Q: What is the target, and where does the binder sit?

A: It is an anti-anti-sigma factor from Streptomyces. The site is a mostly helical surface with neighbouring loops, and the partner is a 75-residue minibinder. Nothing here is measured in a lab: the structures are computed, and each effect is judged from a model's assessment of the interface.

Q: The target sequence is: MSGSEETGKTASTEANREVGRVSGQYEAGGAWVVVAHGDFDAACMGTLARALEEGAATHPRLVLDATAVGFADSTFLNALVQASHAADLRLVAPGPLLRRVLEITGVDQVIGIYPSVDSATAQ

The starting binder is: MPLSRAERERLRRQRALYKMIYRRLKAAGELKRVRYRNADGEWHDVTGLSPAEIERLIDERDEGEQFSIFFPGNQ

Predicted starting complex, target first:
Amino acid sequence: MSGSEETGKTASTEANREVGRVSGQYEAGGAWVVVAHGDFDAACMGTLARALEEGAATHPRLVLDATAVGFADSTFLNALVQASHAADLRLVAPGPLLRRVLEITGVDQVIGIYPSVDSATAQ
Amino acid sequence: MPLSRAERERLRRQRALYKMIYRRLKAAGELKRVRYRNADGEWHDVTGLSPAEIERLIDERDEGEQFSIFFPGNQ
Repeated sequence: MSGSEETGKTASTEANREVGRVSGQYEAGGAWVVVAHGDFDAACMGTLARALEEGAATHPRLVLDATAVGFADSTFLNALVQASHAADLRLVAPGPLLRRVLEITGVDQVIGIYPSVDSATAQ
Repeated sequence: MPLSRAERERLRRQRALYKMIYRRLKAAGELKRVRYRNADGEWHDVTGLSPAEIERLIDERDEGEQFSIFFPGNQ
């Protein structure tokens, strides 16, 4: 339709069309921080899963900043649990839908949940 | 030997996790959708299959990434 080779223009971002991505990575307080943005399912989990796996291999403390995560499915939860077996995984600022899912599934008992990156890296 | 011990352990954890997610969401009345990716890479909605069939499909896959269990909320 529009003349761009990329179809990911912001004008096409209706509800449930924010494709999940890693929007940033950095070190803080000895931890590796991975920043996730958008909606995650099996179609787009590859980049995030790799970032978590690589971060867990290089740092004993791994922080996933989920402030900008909207929707997540079971492939997202699987990536969290797998990373938690390799490092001290800390999840930051999951939204209310994700928090509900973590509670129902019990994943919140396996990983620490924090309100901010600062609180997740203080220890 | 086809898989290392570490790979078999990871696969076992993944299958157990997916079955746990499915069972808990179903029991809570919060299961939205289950999709299965077949050998050709095509996704199919299998929400209507019996619990036993869904769990068997989870057990038969090498990677948990061939399943997508959706939660309540936006699509």

How do they meet?

A: The binder's first helix lies across target S74, L77, N78, V81, I104 and T105. Its third strand runs beside target residues 71 to 74, and binder E30 forms a salt bridge with target R100.

Q: What does S68N+P72L do to the binder?

A: It ranks about the same, so neither mutation is kept. Asparagine at strand position 68 hydrogen-bonds to target D73 as serine does, and leucine at loop position 72, like proline, only grazes target L97.

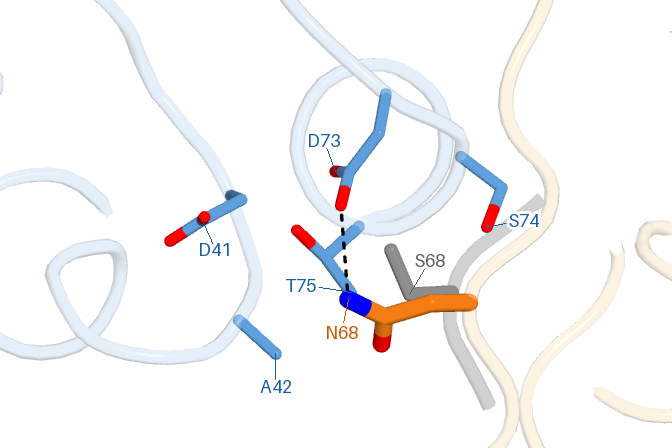
S68N near target D41, A42, D73, S74 and T75, with the old side chain gray, the new one orange and target residues blue. Each close-up shows one of several predicted models, with close polar atoms joined by dashes; the discussion ignores those that don't recur across predictions.

Q: And P72S?

A: This variant is predicted to bind more tightly and becomes the working design. Serine makes no lasting target contact. Elsewhere, binder L25 gains target T105 and binder F70 gains target D73, while binder F71 loses target L77. A freer loop may help, but leucine also removes the proline without benefit, so the cause is unclear.

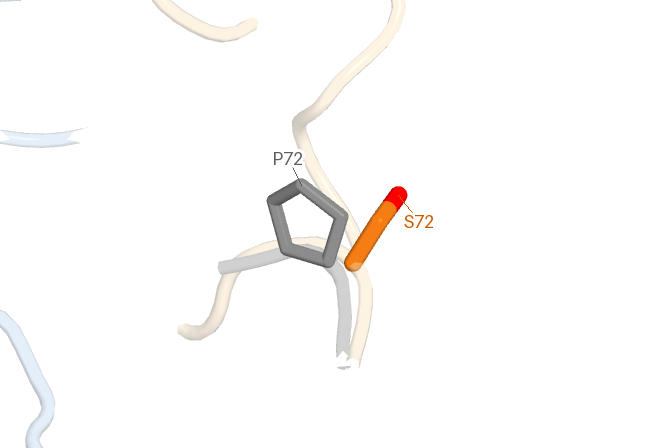
P72S, with no target residue near enough to be drawn.

Q: What about F71L in the third strand?

A: It ranks worse, so phenylalanine stays. The ring rests against target A72, D73 and V101, whereas leucine touches R100 and V101. A broad aromatic side chain probably bridges the target's loop and helix better.

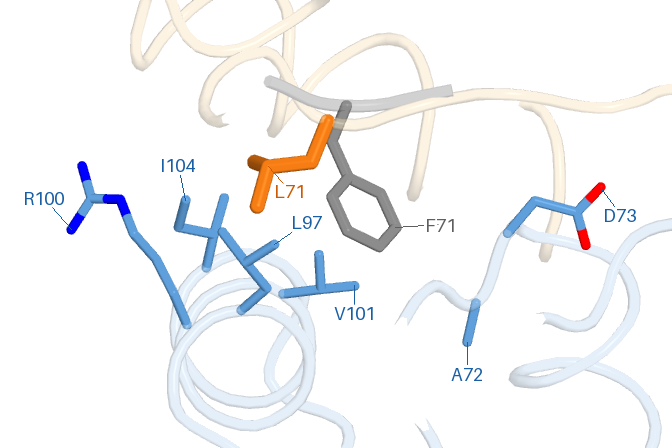
F71L among target A72, D73, L97, R100, V101 and I104.

Q: How does L17V+Q66K fare?

A: Predicted binding is far weaker, and both are dropped. Valine in the helix still meets target N78 and V81, while lysine at strand position 66 loses glutamine's faint contact with target A42. Valine is shorter than leucine and less suited to helices, but the contacts neither explain so large a fall nor separate the mutations.

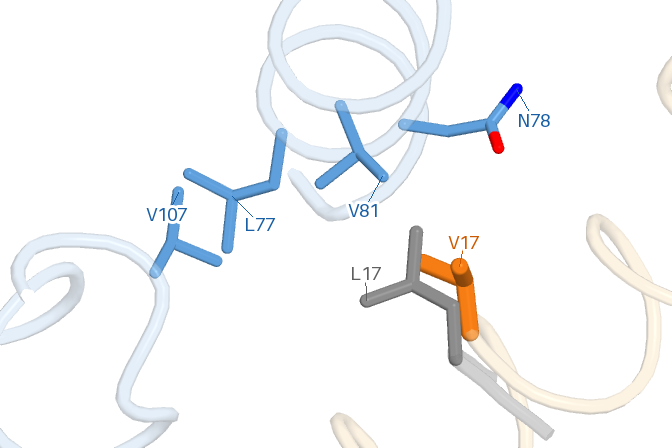
L17V beside target L77, N78, V81 and V107.

Q: What happens with R24N+F71L?

A: The pair ranks worse and is set aside. Binder R24 lies along target I104 and T105 and hydrogen-bonds to the T105 backbone. The shorter asparagine reaches just I104, bonding to its backbone instead, and leucine at 71 retains only target V101. F71L is already unfavourable alone, so R24N's share is unknown.

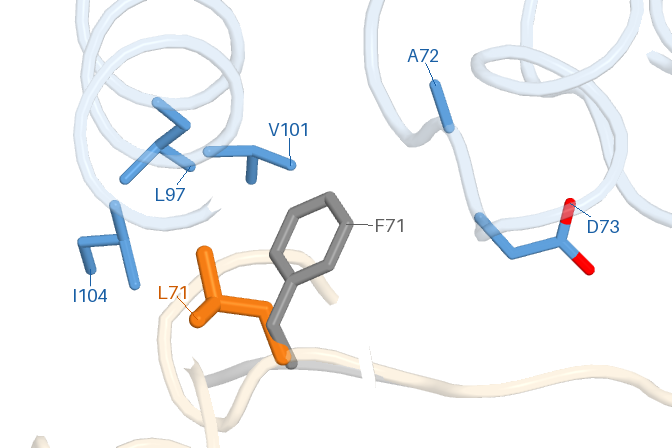
F71L with target A72, D73, L97, V101 and I104.

Q: And R24S+F71V at the same positions?

A: This variant is predicted to bind more weakly than the working design, which stands. Serine touches target I104 but gives up T105 and the hydrogen bond. Valine loses the ring's hold on target A72, D73 and V101. Both are plausibly too short, though their effects are not separated.

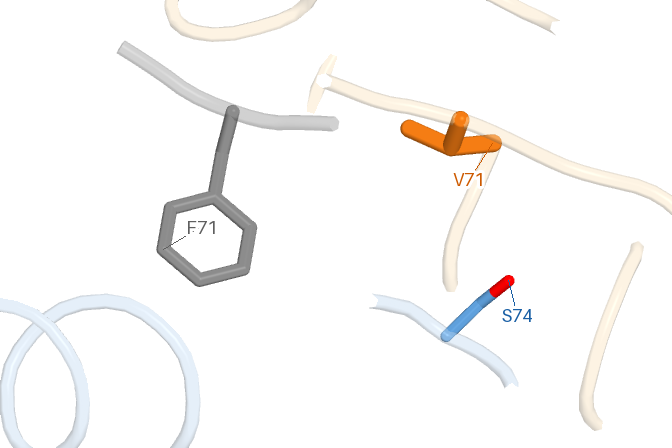
F71V near target S74, with the old binder overlaid on the new pose.

Q: What does R24Q+L25E do in the helix?

A: It ranks worse and is not kept. Glutamine loses arginine's hydrogen bond and merely brushes target I104. Glutamate trades leucine's contact with target T105 for a salt bridge to R100, and binder I21 also loses T105. The new charge pair seems not to repay the lost contacts on this largely nonpolar patch.

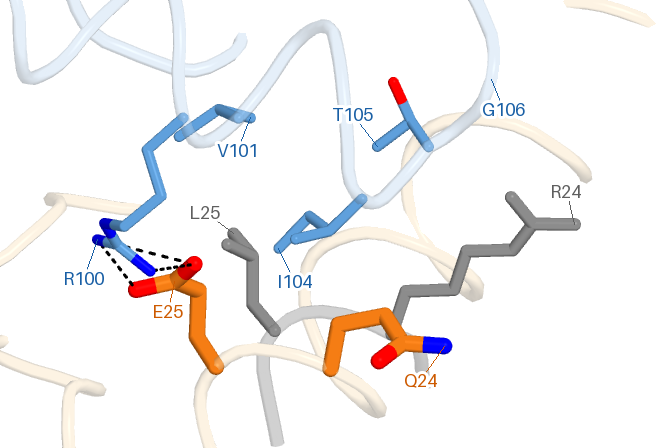
R24Q and L25E facing target R100, V101, I104, T105 and G106.

Q: What about I69K?

A: It ranks far worse, and isoleucine stays. Binder I69 nestles against target S74 and hydrogen-bonds to it through the backbone. With lysine, the model cannot place the binder reliably, so new contacts cannot be read. A long, charged side chain may disrupt the snug nonpolar packing that positions this strand.

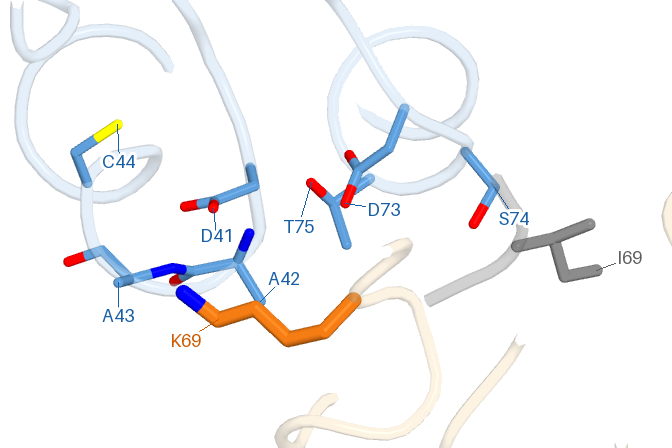
I69K near target D41, A42, A43, C44, D73, S74 and T75, with the variant overlaid on the earlier design's pose.

Q: How does S68T+N74A compare?

A: Predicted binding is essentially unchanged, and the working design remains. Threonine exchanges the hydrogen bond to target D73 for contact with A42, which suggests that bond is dispensable. Binder loop position 74 has no stable target contact as either asparagine or alanine.

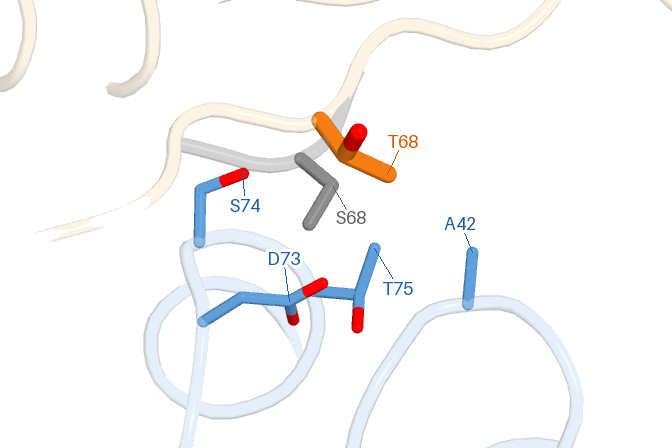
S68T beside target A42, D73, S74 and T75.

Q: What about L25M+D62R?

A: The variant ranks better, and both mutations join P72S in the working design. Leucine touches target T105, whereas methionine spreads across V101, I104 and T105, as suits a long, flexible, nonpolar chain. Binder F71 also gains target S74 and L77 while losing A72. Loop position 62 has no persistent target contact before or after. Methionine offers the more visible explanation, but the charge reversal could contribute.

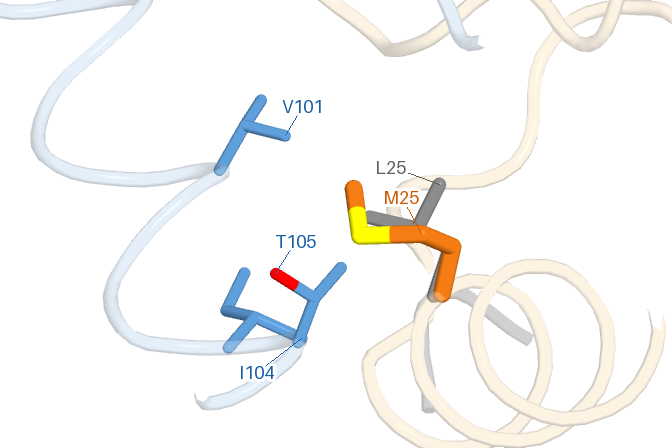
L25M against target V101, I104 and T105.

Q: What does Q14L+G73E do?

A: It is predicted to bind far more weakly, so both are discarded. Helix position 14 skims target N78 and Q82 either way. Binder G73 just grazes target L97, whereas glutamate touches target F71 and forms a salt bridge with target R17, which binder Q75 no longer contacts. The loop may need glycine's flexibility, but this pair cannot establish that.

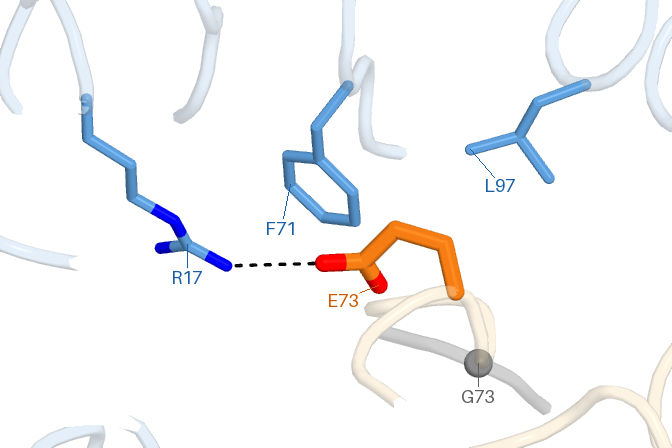
G73E near target R17, F71 and L97.

Q: And L17F?

A: The ranking worsens, and leucine stays. Phenylalanine keeps target N78 and V81 and adds L77 and V107. The extra contacts do not explain the decline; perhaps the rigid ring sits awkwardly between the helices.

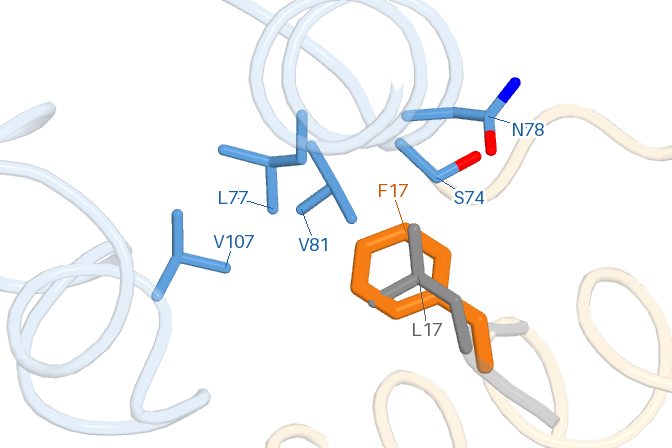
L17F among target S74, L77, N78, V81 and V107.

Q: How does N74M fare?

A: It ranks about level with the working design and is not adopted. Binder N74 now rests against target F71, and methionine does likewise, although binder Q75 loses target R17. This loop position appears tolerant.

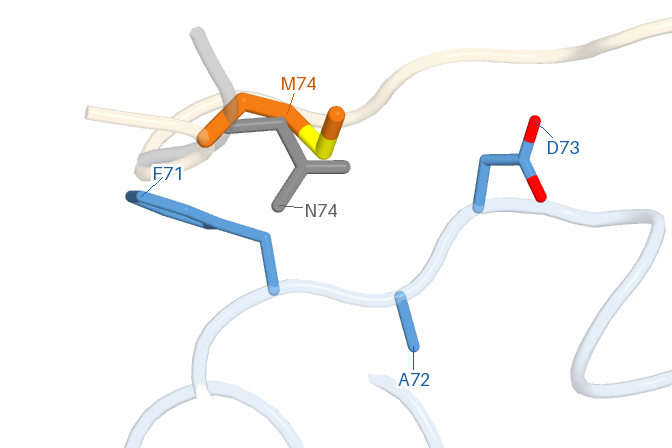
N74M beside target F71, A72 and D73.

Q: What happens with R13Q+I21V?

A: Weaker binding is predicted, so neither is kept. Glutamine hydrogen-bonds to target H85, where arginine lies against it. Valine keeps target L77 and T105 but loses S74. Trimming isoleucine may leave a gap under the helix, though either mutation could be responsible.

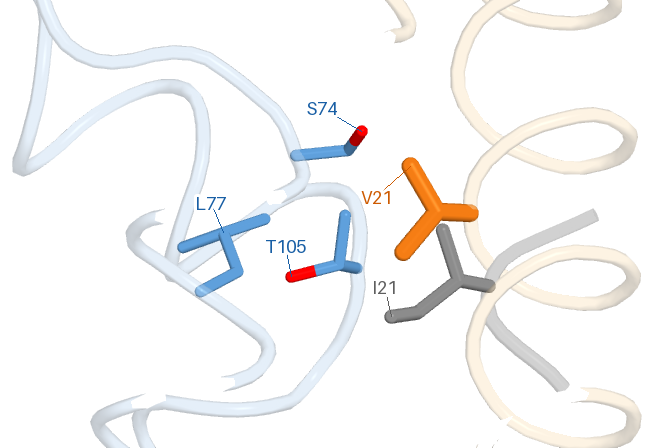
I21V facing target S74, L77 and T105.

Q: What about Q14L alone?

A: It ranks worse, and glutamine stays. Leucine keeps a faint contact with target N78 but loses Q82, and binder Q75 again loses target R17. A polar side chain probably suits these amide neighbours better. The decline is smaller than with Q14L+G73E, suggesting that G73E adds its own penalty despite the salt bridge.

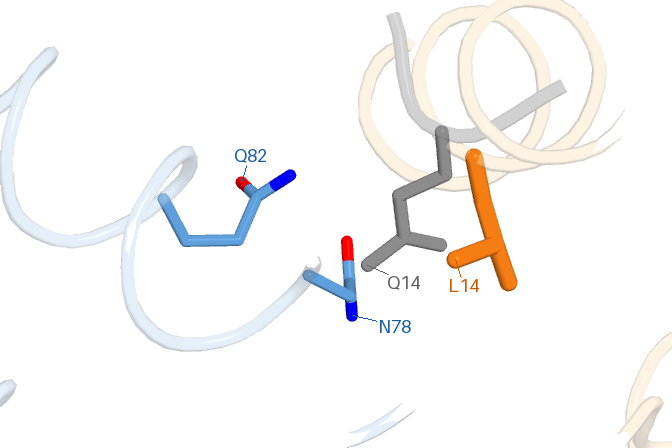
Q14L near target N78 and Q82.

Q: And I69Y?

A: Predicted binding is far weaker, so isoleucine is retained. Tyrosine preserves the hydrogen bonds and contact with target S74, but binder Y18 and I21 both lose S74, and binder F70 loses target D73. The bulky ring may push its neighbours away. Together with lysine, this suggests the position needs a compact, nonpolar side chain.

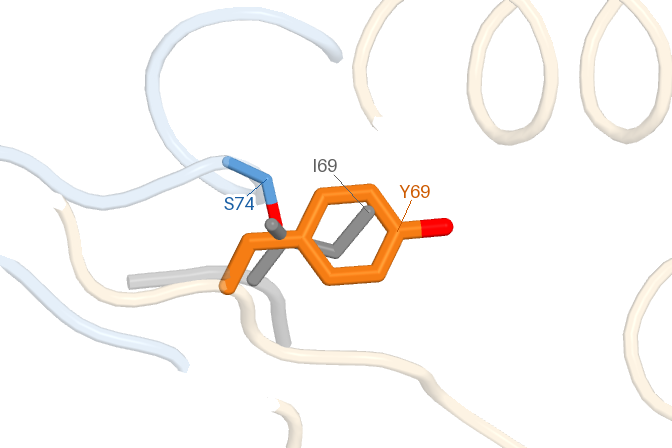
I69Y beside target S74.

Q: Which design is best overall?

A: The one carrying L25M+D62R+P72S. It ranks far better than the start, and its interface is predicted with confidence.

Its sequence is: MPLSRAERERLRRQRALYKMIYRRMKAAGELKRVRYRNADGEWHDVTGLSPAEIERLIDERREGEQFSIFFSGNQ

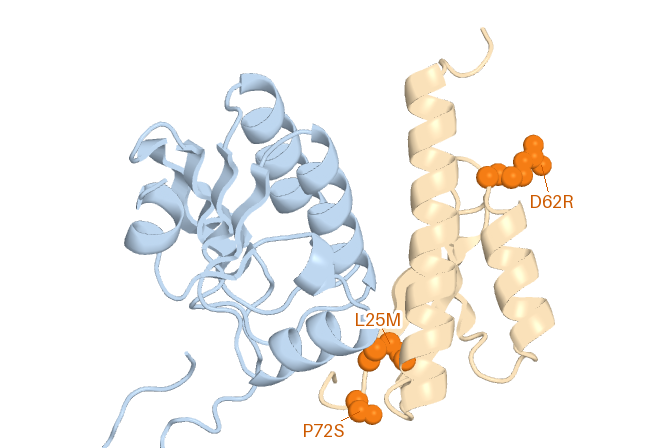
The whole final complex, with the target pale blue, the binder pale orange and side chains that differ from the start as orange spheres.

Q: What does this target want from a binder?

A: The predictions favor a strand held against target S74 by backbone hydrogen bonds, with isoleucine at binder position 69 and an aromatic ring at 71 reaching target L77 and V101. Alongside it, they favor a helix with medium-sized nonpolar residues at 17 and 21, covering target L77, V81 and T105, and polar glutamine at 14.

At target V101, I104 and T105, the best design uses methionine at binder position 25 and arginine at 24, with E30 pairing with target R100. Support for 21, 24, 25 and the arginine at 62 comes only from paired mutations. In the binder's loop after the third strand, the predictions favor serine at 72 and glycine at 73, while positions 68 and 74 appear forgiving.

They argue against charge or bulk at 69, smaller side chains at 71, a ring at 17 and leucine at 14. An added salt bridge or extra contact is no guarantee of tighter predicted binding.